# Editing an antibody Fv against a HicA family toxin

The target is a type II toxin-antitoxin system HicA family toxin from Alphaproteobacteria.

Target sequence: MISRRRMSAWCNRTHFMLAFFASNSHLAPMNSKHRKTLAAVFTDPVSGTIEWAAVESLLLAVGARLIEGSGSRVRLEKDGEVATFHGPHPAKEAKRYQVRDARDFLERIGVRP

Starting Fv, numbered sequentially along each chain: VH: EVKLLESGPGLVQPSQTLSLTCTVSGFSMSDYGFSWVRQPPGKGLEWIAAINTNGQTLYNSALKSRLSINRDTSKSQVFLKMNSLQTEDTAIYFCTRPSATGYLGYWGPGTMVTVSS VL: DIQMTQSPPSLSASLGDKVTITCQASQDISKKLAWYQQKPGKAPRQLIRYVTYLLLGTPSRFSGSGSGRDFSFSISNVASEDIASYYCLQLYNYYTFGAGTKLEIK

Computed backbone of the complex, before any changes:
């Protein structure tokens, strides 16, 4: 094993403040459907089959709140972080770019599967 | 609504110990860490201490020997103690709440501490 | 310890200008950087996280960019309400603020 195989210490330094402040509070309000949706949102390649309603339910369950917007725009907020999504109609499934945007938002609020 | 409010003695003498309290509301303290940041008059921001949900602490290396940060969830309070005060410790002291990823996003209004004879 | 070098220490602009403030870290900070605005007598207001992500309520004329050790914060179309001091903050390992930049409108 090469000396760089001590990457757990290096990975801890890379993620030090995240590890220091990490919380599992988002896990308590999630049900099994939310956990499946969370896993699906973090799957590569990015899924095109996840229902938007499931994504929105997940985001609310992990503590994001809807903030007022206009028209078909949906905006969600947690701890100052914002995500904006457009046009949930008529499609049932979230578009791949929306799933990617949801994943990015979840990472910014400290939520991972 | 997230609120943080600092309180402290205002005026203290050199060599004394500073004790500050941050009273919080609008969220569960068990879900968040806390941090203290200070600002001398007319000068920049200086981070001084942090505490996480497990009670583990971090300190600014230049101040570490004089600092203690604690929390009491039952009182909705976070505390800062600083020993051996000097006039250079004169500053506004801010309580702040880090995000889950460490970003200092919520701040109290600050409390002024003047260290003078 | 990670040092943050912020430039310039002060800046004078006309309304409608674009202004840019820079911060350089003493090492790569993996984009763990935020920007703050502070008006006199007030607590700092966080504007941007993770180099580029605007927080709720941050006007779209504010922006951030950079990677590695070199980061920039820009205000397009400077307005009178932008009179403030601005700070960068690294949070890769512990916390270090830049020294600040005071923005004035001439």

All structures and binding outcomes here are predictions from a model, and none has been measured.

## Light Y53L and N93L

Q: What happens with leucines in CDR-L2 and CDR-L3?

A: The variant comes out far behind the starting design in the prediction. Light L93 gains contact with target F16, but light L53 only grazes target R108, where the tyrosine rested. Two hydrogen bonds to target D79 also disappear. A flat ring may suit the arginine better than a branched side chain.

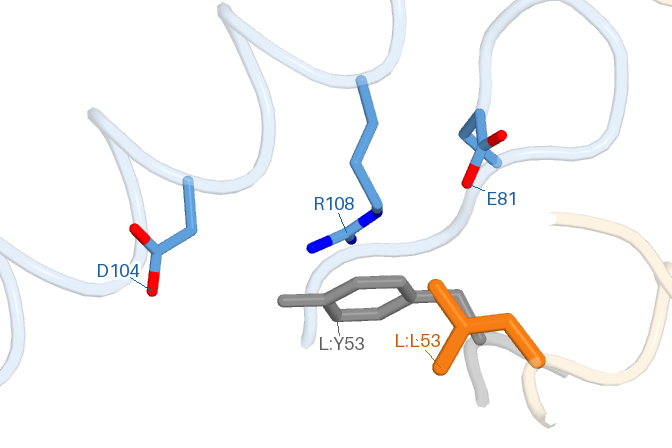
Light Y53L near target E81, D104 and R108, with the old side chain gray, the new one orange and target residues blue. The close-ups each come from a single predicted structure, whose polar contacts are dashed; only those that persist from model to model count as bonds in the text.

## Heavy I51V and light L56D

Q: How does a smaller CDR-H2 residue fare alongside an acid in CDR-L2?

A: This is a much poorer predicted binder, with no reliable placement on the target. Heavy I51 only brushed target F20 and F21, whereas light L56 lay against target I67, E77 and V82. Aspartate would bring negative charge to two hydrophobic residues and another acid, a plausible mismatch.

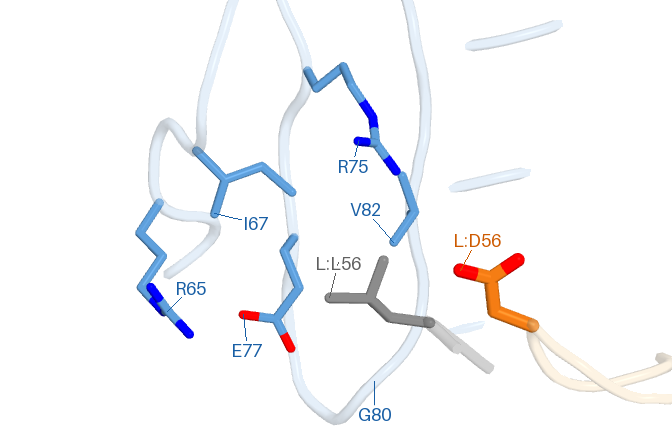
Light L56D with target R65, I67, R75, E77, G80 and V82.

## Light R49K, Y53A, L55Y and Y92Q

Q: What about edits spanning the light framework, CDR-L2 and CDR-L3?

A: Together they are expected to hurt badly. Light K49 keeps the salt bridge to target E81, light Y55 reaches target D79, and light Q92 hydrogen-bonds to target R13's backbone. However, light A53 gives up target R108, and light L56 loses target I67 and V82. These losses may outweigh the gains.

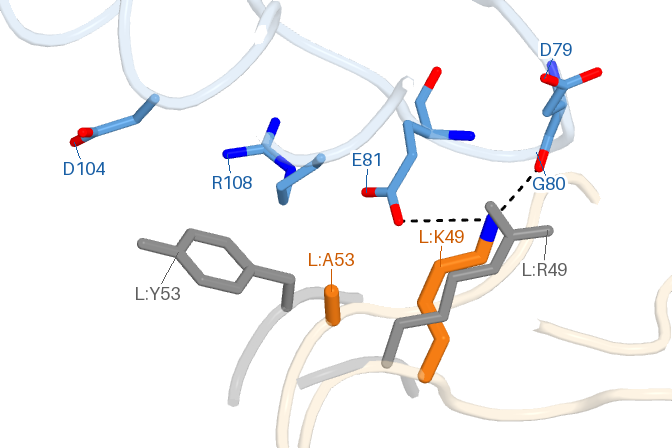
Light R49K and Y53A with target D79, G80, E81, D104 and R108.

## Heavy P98A and G102A

Q: What do two alanines do to CDR-H3?

A: They are predicted to destabilize the complex severely, and the model cannot settle on a bound arrangement. Heavy P98 sat against target F21, which heavy G102 skimmed. Replacing proline and glycine changes the backbone shapes available, so the loop may be distorted.

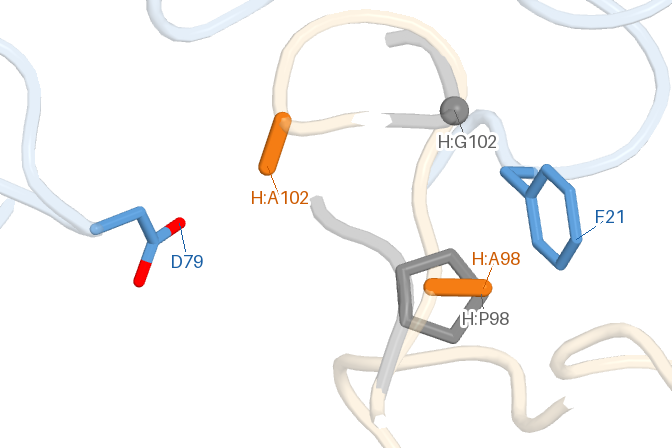
Heavy G102A and P98A, laid onto the earlier design's pose, with target F21 and D79.

## Heavy D31E and G105H

Q: How do longer side chains in CDR-H1 and CDR-H3 compare?

A: The variant comes out ahead in the prediction and becomes the best design so far. Heavy E31 keeps contact with target S25, and its extra length allows a salt bridge to target K78. Heavy H105 rests on target D79 and hydrogen-bonds to its backbone, where glycine made no lasting contact. Light Y50 also engages target E81. Either edit could be responsible, and both carry forward.

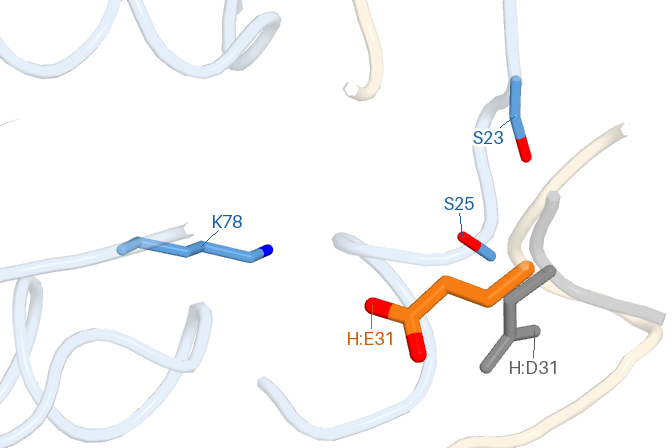
Heavy D31E with target S23, S25 and K78.

## Heavy Y32I, P98Y and Y106R, with light Y94M

Q: What follows when three tyrosines go and another arrives?

A: Predicted binding falls far below the best design so far. Heavy I32 and R106 lose the tyrosines' hydrogen bonds to target D79, and light M94 leaves target F16. Heavy Y98 contacts target F20 and F21, but the binder shifts, perhaps to accommodate the larger ring.

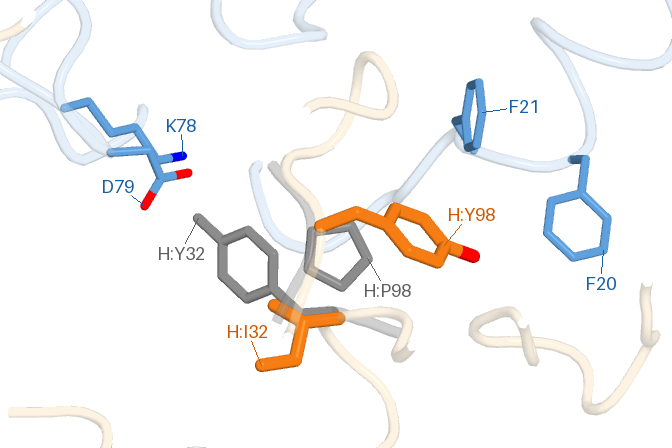
Heavy P98Y and Y32I with target F20, F21, K78 and D79.

## Heavy F34V and light Y95D

Q: What if aromatics in CDR-H1 and CDR-L3 become valine and aspartate?

A: A much poorer predicted binder results. Heavy F34 only skimmed target F21, but light Y95 covered both target M17 and F21, and aspartate gives up nearly all of that. A short, charged side chain probably suits this hydrophobic surface poorly.

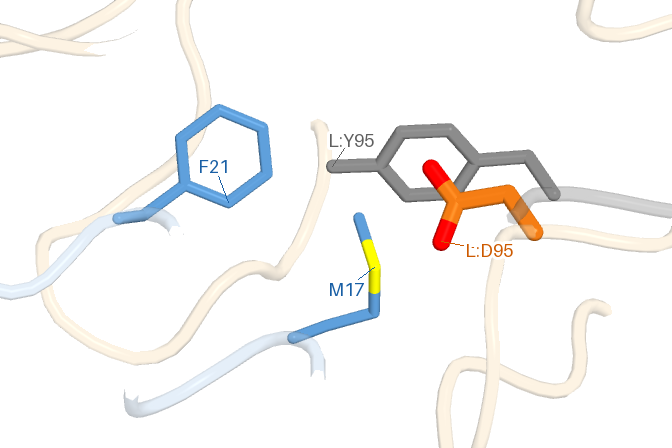
Light Y95D with target M17 and F21.

## Heavy G33L and light Y50V

Q: How does adding bulk in CDR-H1 combine with removing it in CDR-L2?

A: The pair is predicted to destabilize the complex greatly. Heavy L33 reaches target F20 and F21, but the binder moves and heavy P98 loses target F21, suggesting crowding. Light V50 also drops the tyrosine's packing and hydrogen bonds with target E81 and R108.

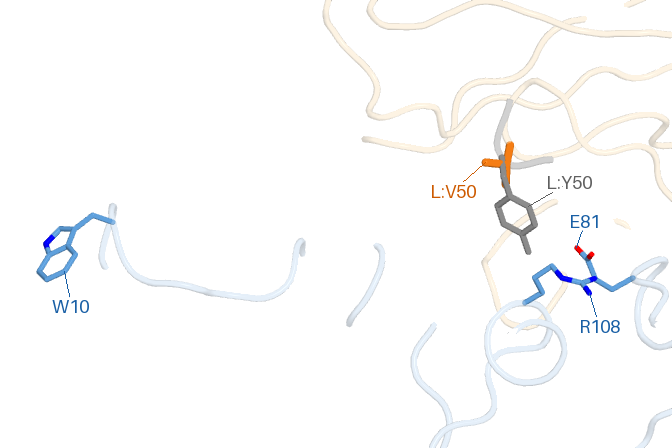
Light Y50V with target W10, E81 and R108.

## Heavy E31N and light L91D

Q: What happens when CDR-H1 loses an acid and CDR-L3 gains one?

A: The prediction puts this variant far behind. Heavy N31 cannot form the salt bridge to target K78 and meets target H26 as the binder shifts. Light D91 puts a charge near target F21, where leucine had brushed target M17. Either change could be costly.

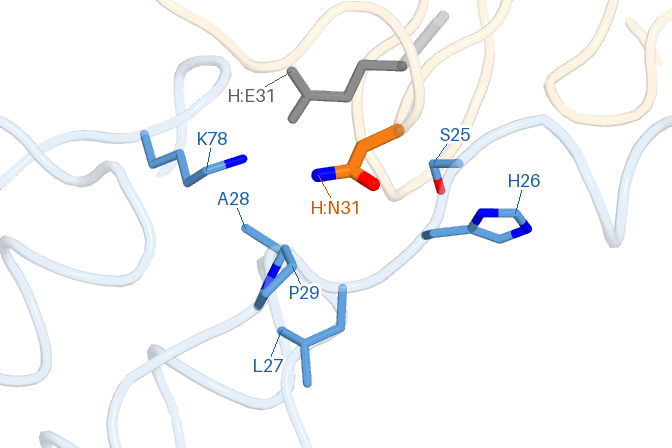
Heavy E31N with target S25, H26, L27, A28, P29 and K78.

## Heavy T53I and S99T

Q: What do slightly larger side chains do in CDR-H2 and CDR-H3?

A: They are expected to help, and both join the best design so far. Heavy I53 settles against target S23 and heavy T99 against target D79, firming up two glancing contacts. The closer fit may outweigh heavy Y32's lost hydrogen bond to target D79.

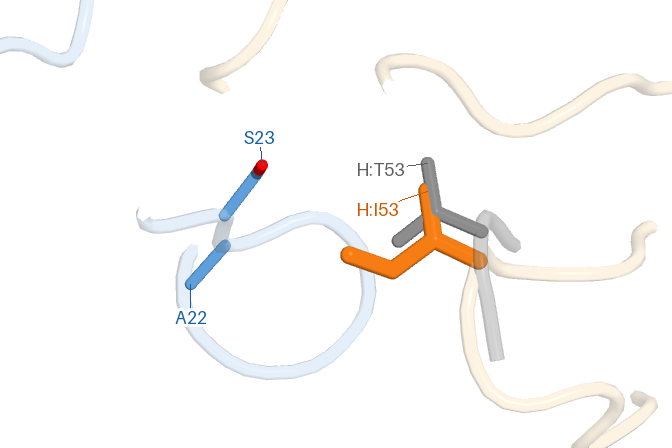
Heavy T53I with target A22 and S23.

## Heavy P98V and Y103F, with light Y50F and Y94F

Q: How does the design respond to a valine and three phenylalanines?

A: It is a better predicted binder, and all four edits enter the best design so far. Heavy V98 stays on target F21, light F94 on target F16 and light F50 on target R108, while heavy F103 remains out of steady contact. Light F50 loses the tyrosine's hydrogen bonds, and heavy T99 and Y106 leave target D79, although heavy Y32 bonds to it again. Heavy A50 and Q56 gain target F21 and F20, respectively, so better coverage of these rings may explain the gain.

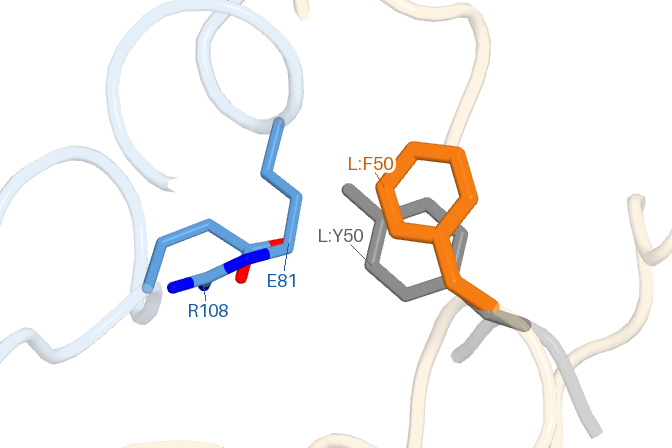
Light Y50F with target E81 and R108.

## Heavy N52Y and light L56Y

Q: What about a tyrosine in each chain's second CDR?

A: The combination is expected to hurt considerably. Light Y56 keeps the leucine's contacts, but heavy Y52 loses asparagine's packing and backbone hydrogen bond with target F20. It meets target L18 in a shifted complex, hinting that the ring is too large for that spot.

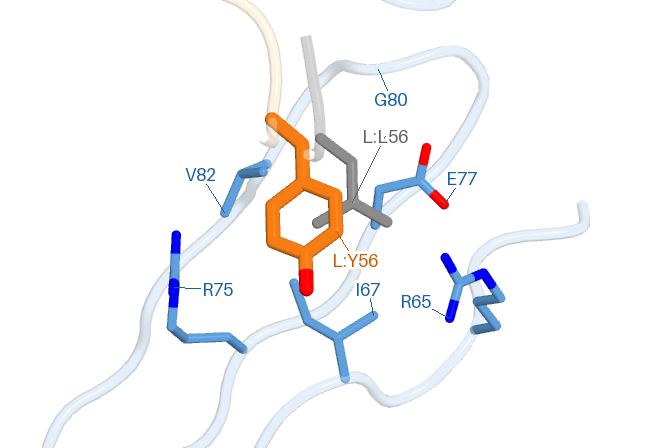
Light L56Y with target R65, I67, R75, E77, G80 and V82.

## Heavy T57F, with light F50E, L55Y and Y95D

Q: How do two new rings and two new acids fare?

A: They come out far behind in the prediction. Heavy F57 only grazes the target, and light Y55 adds target D79. Despite its opposite charge, light E50 loses target R108, while light D95 again gives up target F21 and most contact with M17. The lost aromatic packing is a likely cost.

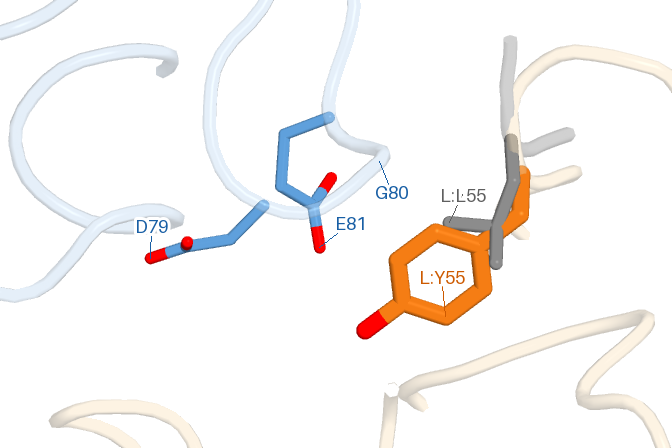
Light L55Y with target D79, G80 and E81.

## Heavy N52Y, T57P and G102D, with light S30N

Q: What happens when CDR-H2, CDR-H3 and CDR-L1 change together?

A: The variant is a far poorer predicted binder, and its position on the target is uncertain. Heavy N52Y removes the side chain that bonded to target F20's backbone, and heavy T57P and G102D may distort loops beside target F20 and F21. Light S30 had no lasting contact to lose.

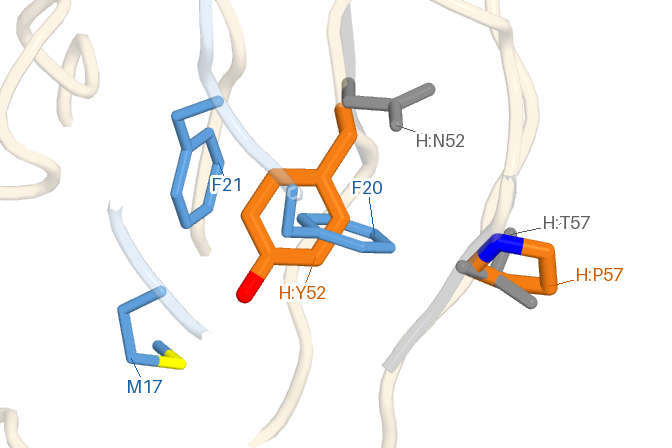
Heavy N52Y and T57P, laid onto the earlier design's pose, with target M17, F20 and F21.

## Heavy A50G and I53L, with light F50W and L56R

Q: What comes of reworking both CDR-H2 and CDR-L2?

A: These edits are predicted to destabilize the complex. Heavy L53 keeps target S23 and light W50 keeps target R108, but heavy G50 loses target F21. Light R56 still touches target I67 and V82, yet its positive charge sits near target R65, which may repel it.

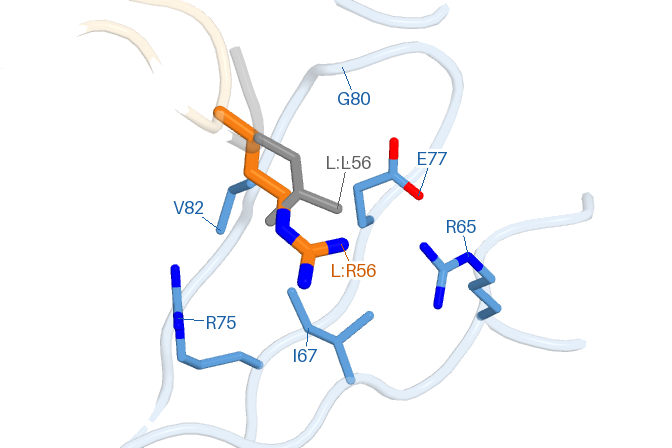
Light L56R with target R65, I67, R75, E77, G80 and V82.

## Heavy I51V and light L91K

Q: How does valine in CDR-H2 pair with lysine in CDR-L3?

A: The prediction is about level, so neither edit is kept. As before, heavy position 51 only brushes target F20 and F21, and light position 91 target M17. Light Y92 gains target H15 without evident benefit. Valine's tolerance here points toward light L56D as the earlier problem.

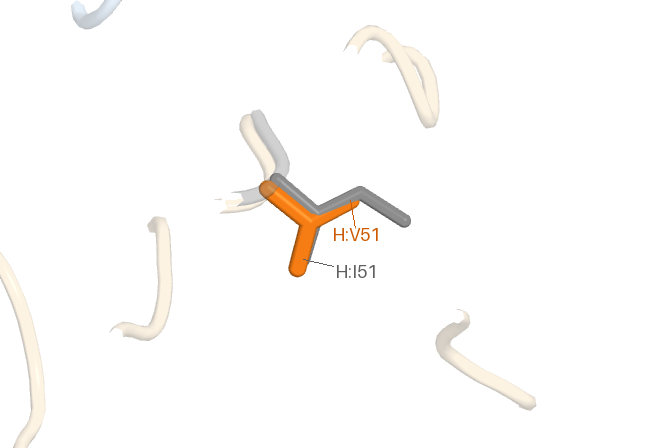
Heavy I51V, with no target residue close enough to draw.

## Light Y53V and L55F

Q: What if CDR-L2 loses one ring and gains another?

A: This is expected to hurt substantially. Light F55 stays on target G80 and light V53 on target R108, but the tyrosine's hydrogen bond to target D104 is gone. Light R49 also loses its bond to target D79's backbone and lies near target R108, where like charges may repel.

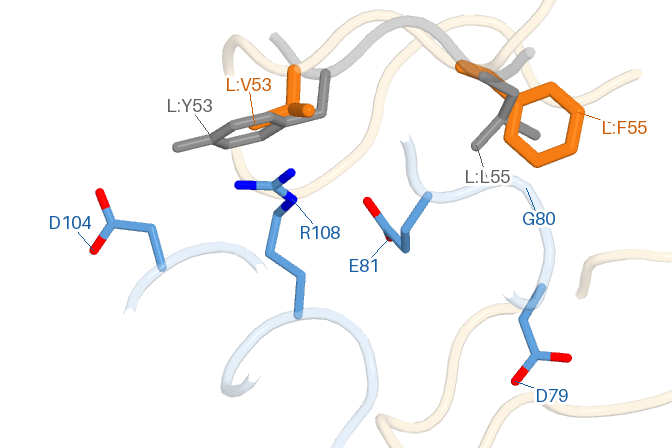
Light Y53V and L55F with target D79, G80, E81, D104 and R108.

## Heavy T101D and light N93T

Q: What do small polar swaps in CDR-H3 and CDR-L3 do?

A: They leave the variant far behind in the prediction. Light position 93 remains peripheral, but heavy D101 loses threonine's snug contact with target L18 and forms no salt bridge with nearby target R108. Charge beside target L18 and E107 may be unfavorable.

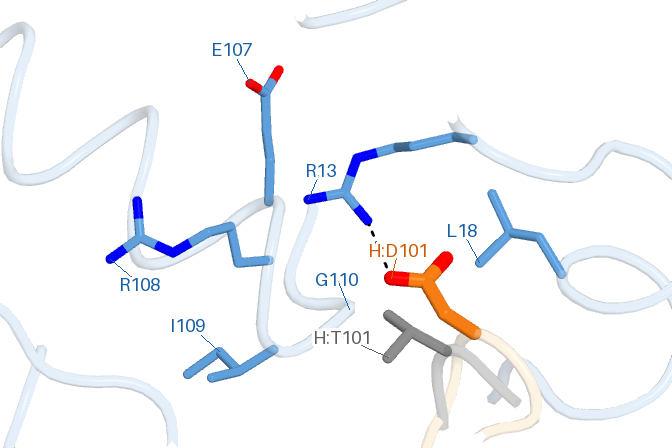
Heavy T101D with target R13, L18, E107, R108, I109 and G110.

## The final design

The best design overall carries heavy D31E, T53I, P98V, S99T, Y103F and G105H, plus light Y50F and Y94F. It is a far better predicted binder than the start, with a confidently modelled interface.

Final sequence: VH: EVKLLESGPGLVQPSQTLSLTCTVSGFSMSEYGFSWVRQPPGKGLEWIAAININGQTLYNSALKSRLSINRDTSKSQVFLKMNSLQTEDTAIYFCTRVTATGFLHYWGPGTMVTVSS VL: DIQMTQSPPSLSASLGDKVTITCQASQDISKKLAWYQQKPGKAPRQLIRFVTYLLLGTPSRFSGSGSGRDFSFSISNVASEDIASYYCLQLYNFYTFGAGTKLEIK

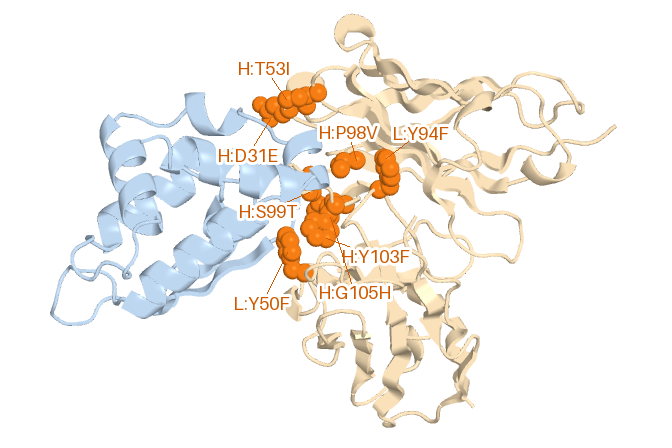
The final complex, with the target pale blue, the binder pale orange and side chains that differ from the start as orange spheres.

## What this target wants

The predictions favor hydrophobic cover for target F16, M17, L18, F20 and F21. Light F94 and Y95 supply rings, while heavy A50, L58, V98 and T101 supply smaller side chains. Heavy N52 adds a hydrogen bond to target F20's backbone, and heavy I53 covers neighboring target S23.

Around target D79 and E81, they favor positive charges and hydrogen-bond donors: heavy Y32, R97 and H105, and light R49. Target R108 appears to suit the rings of light F50 and Y53, with the latter also bonding to target D104. Leucine at light 56 suits target I67 and V82.

Because edits came in groups, the cautions are inferences. The predictions argue against acids at light 56, light 95 and heavy 101, arginine at light 56, and losing the rings at light 50 and 53. They also discourage bulky side chains at heavy 33, 52 and 98, and replacing heavy G102.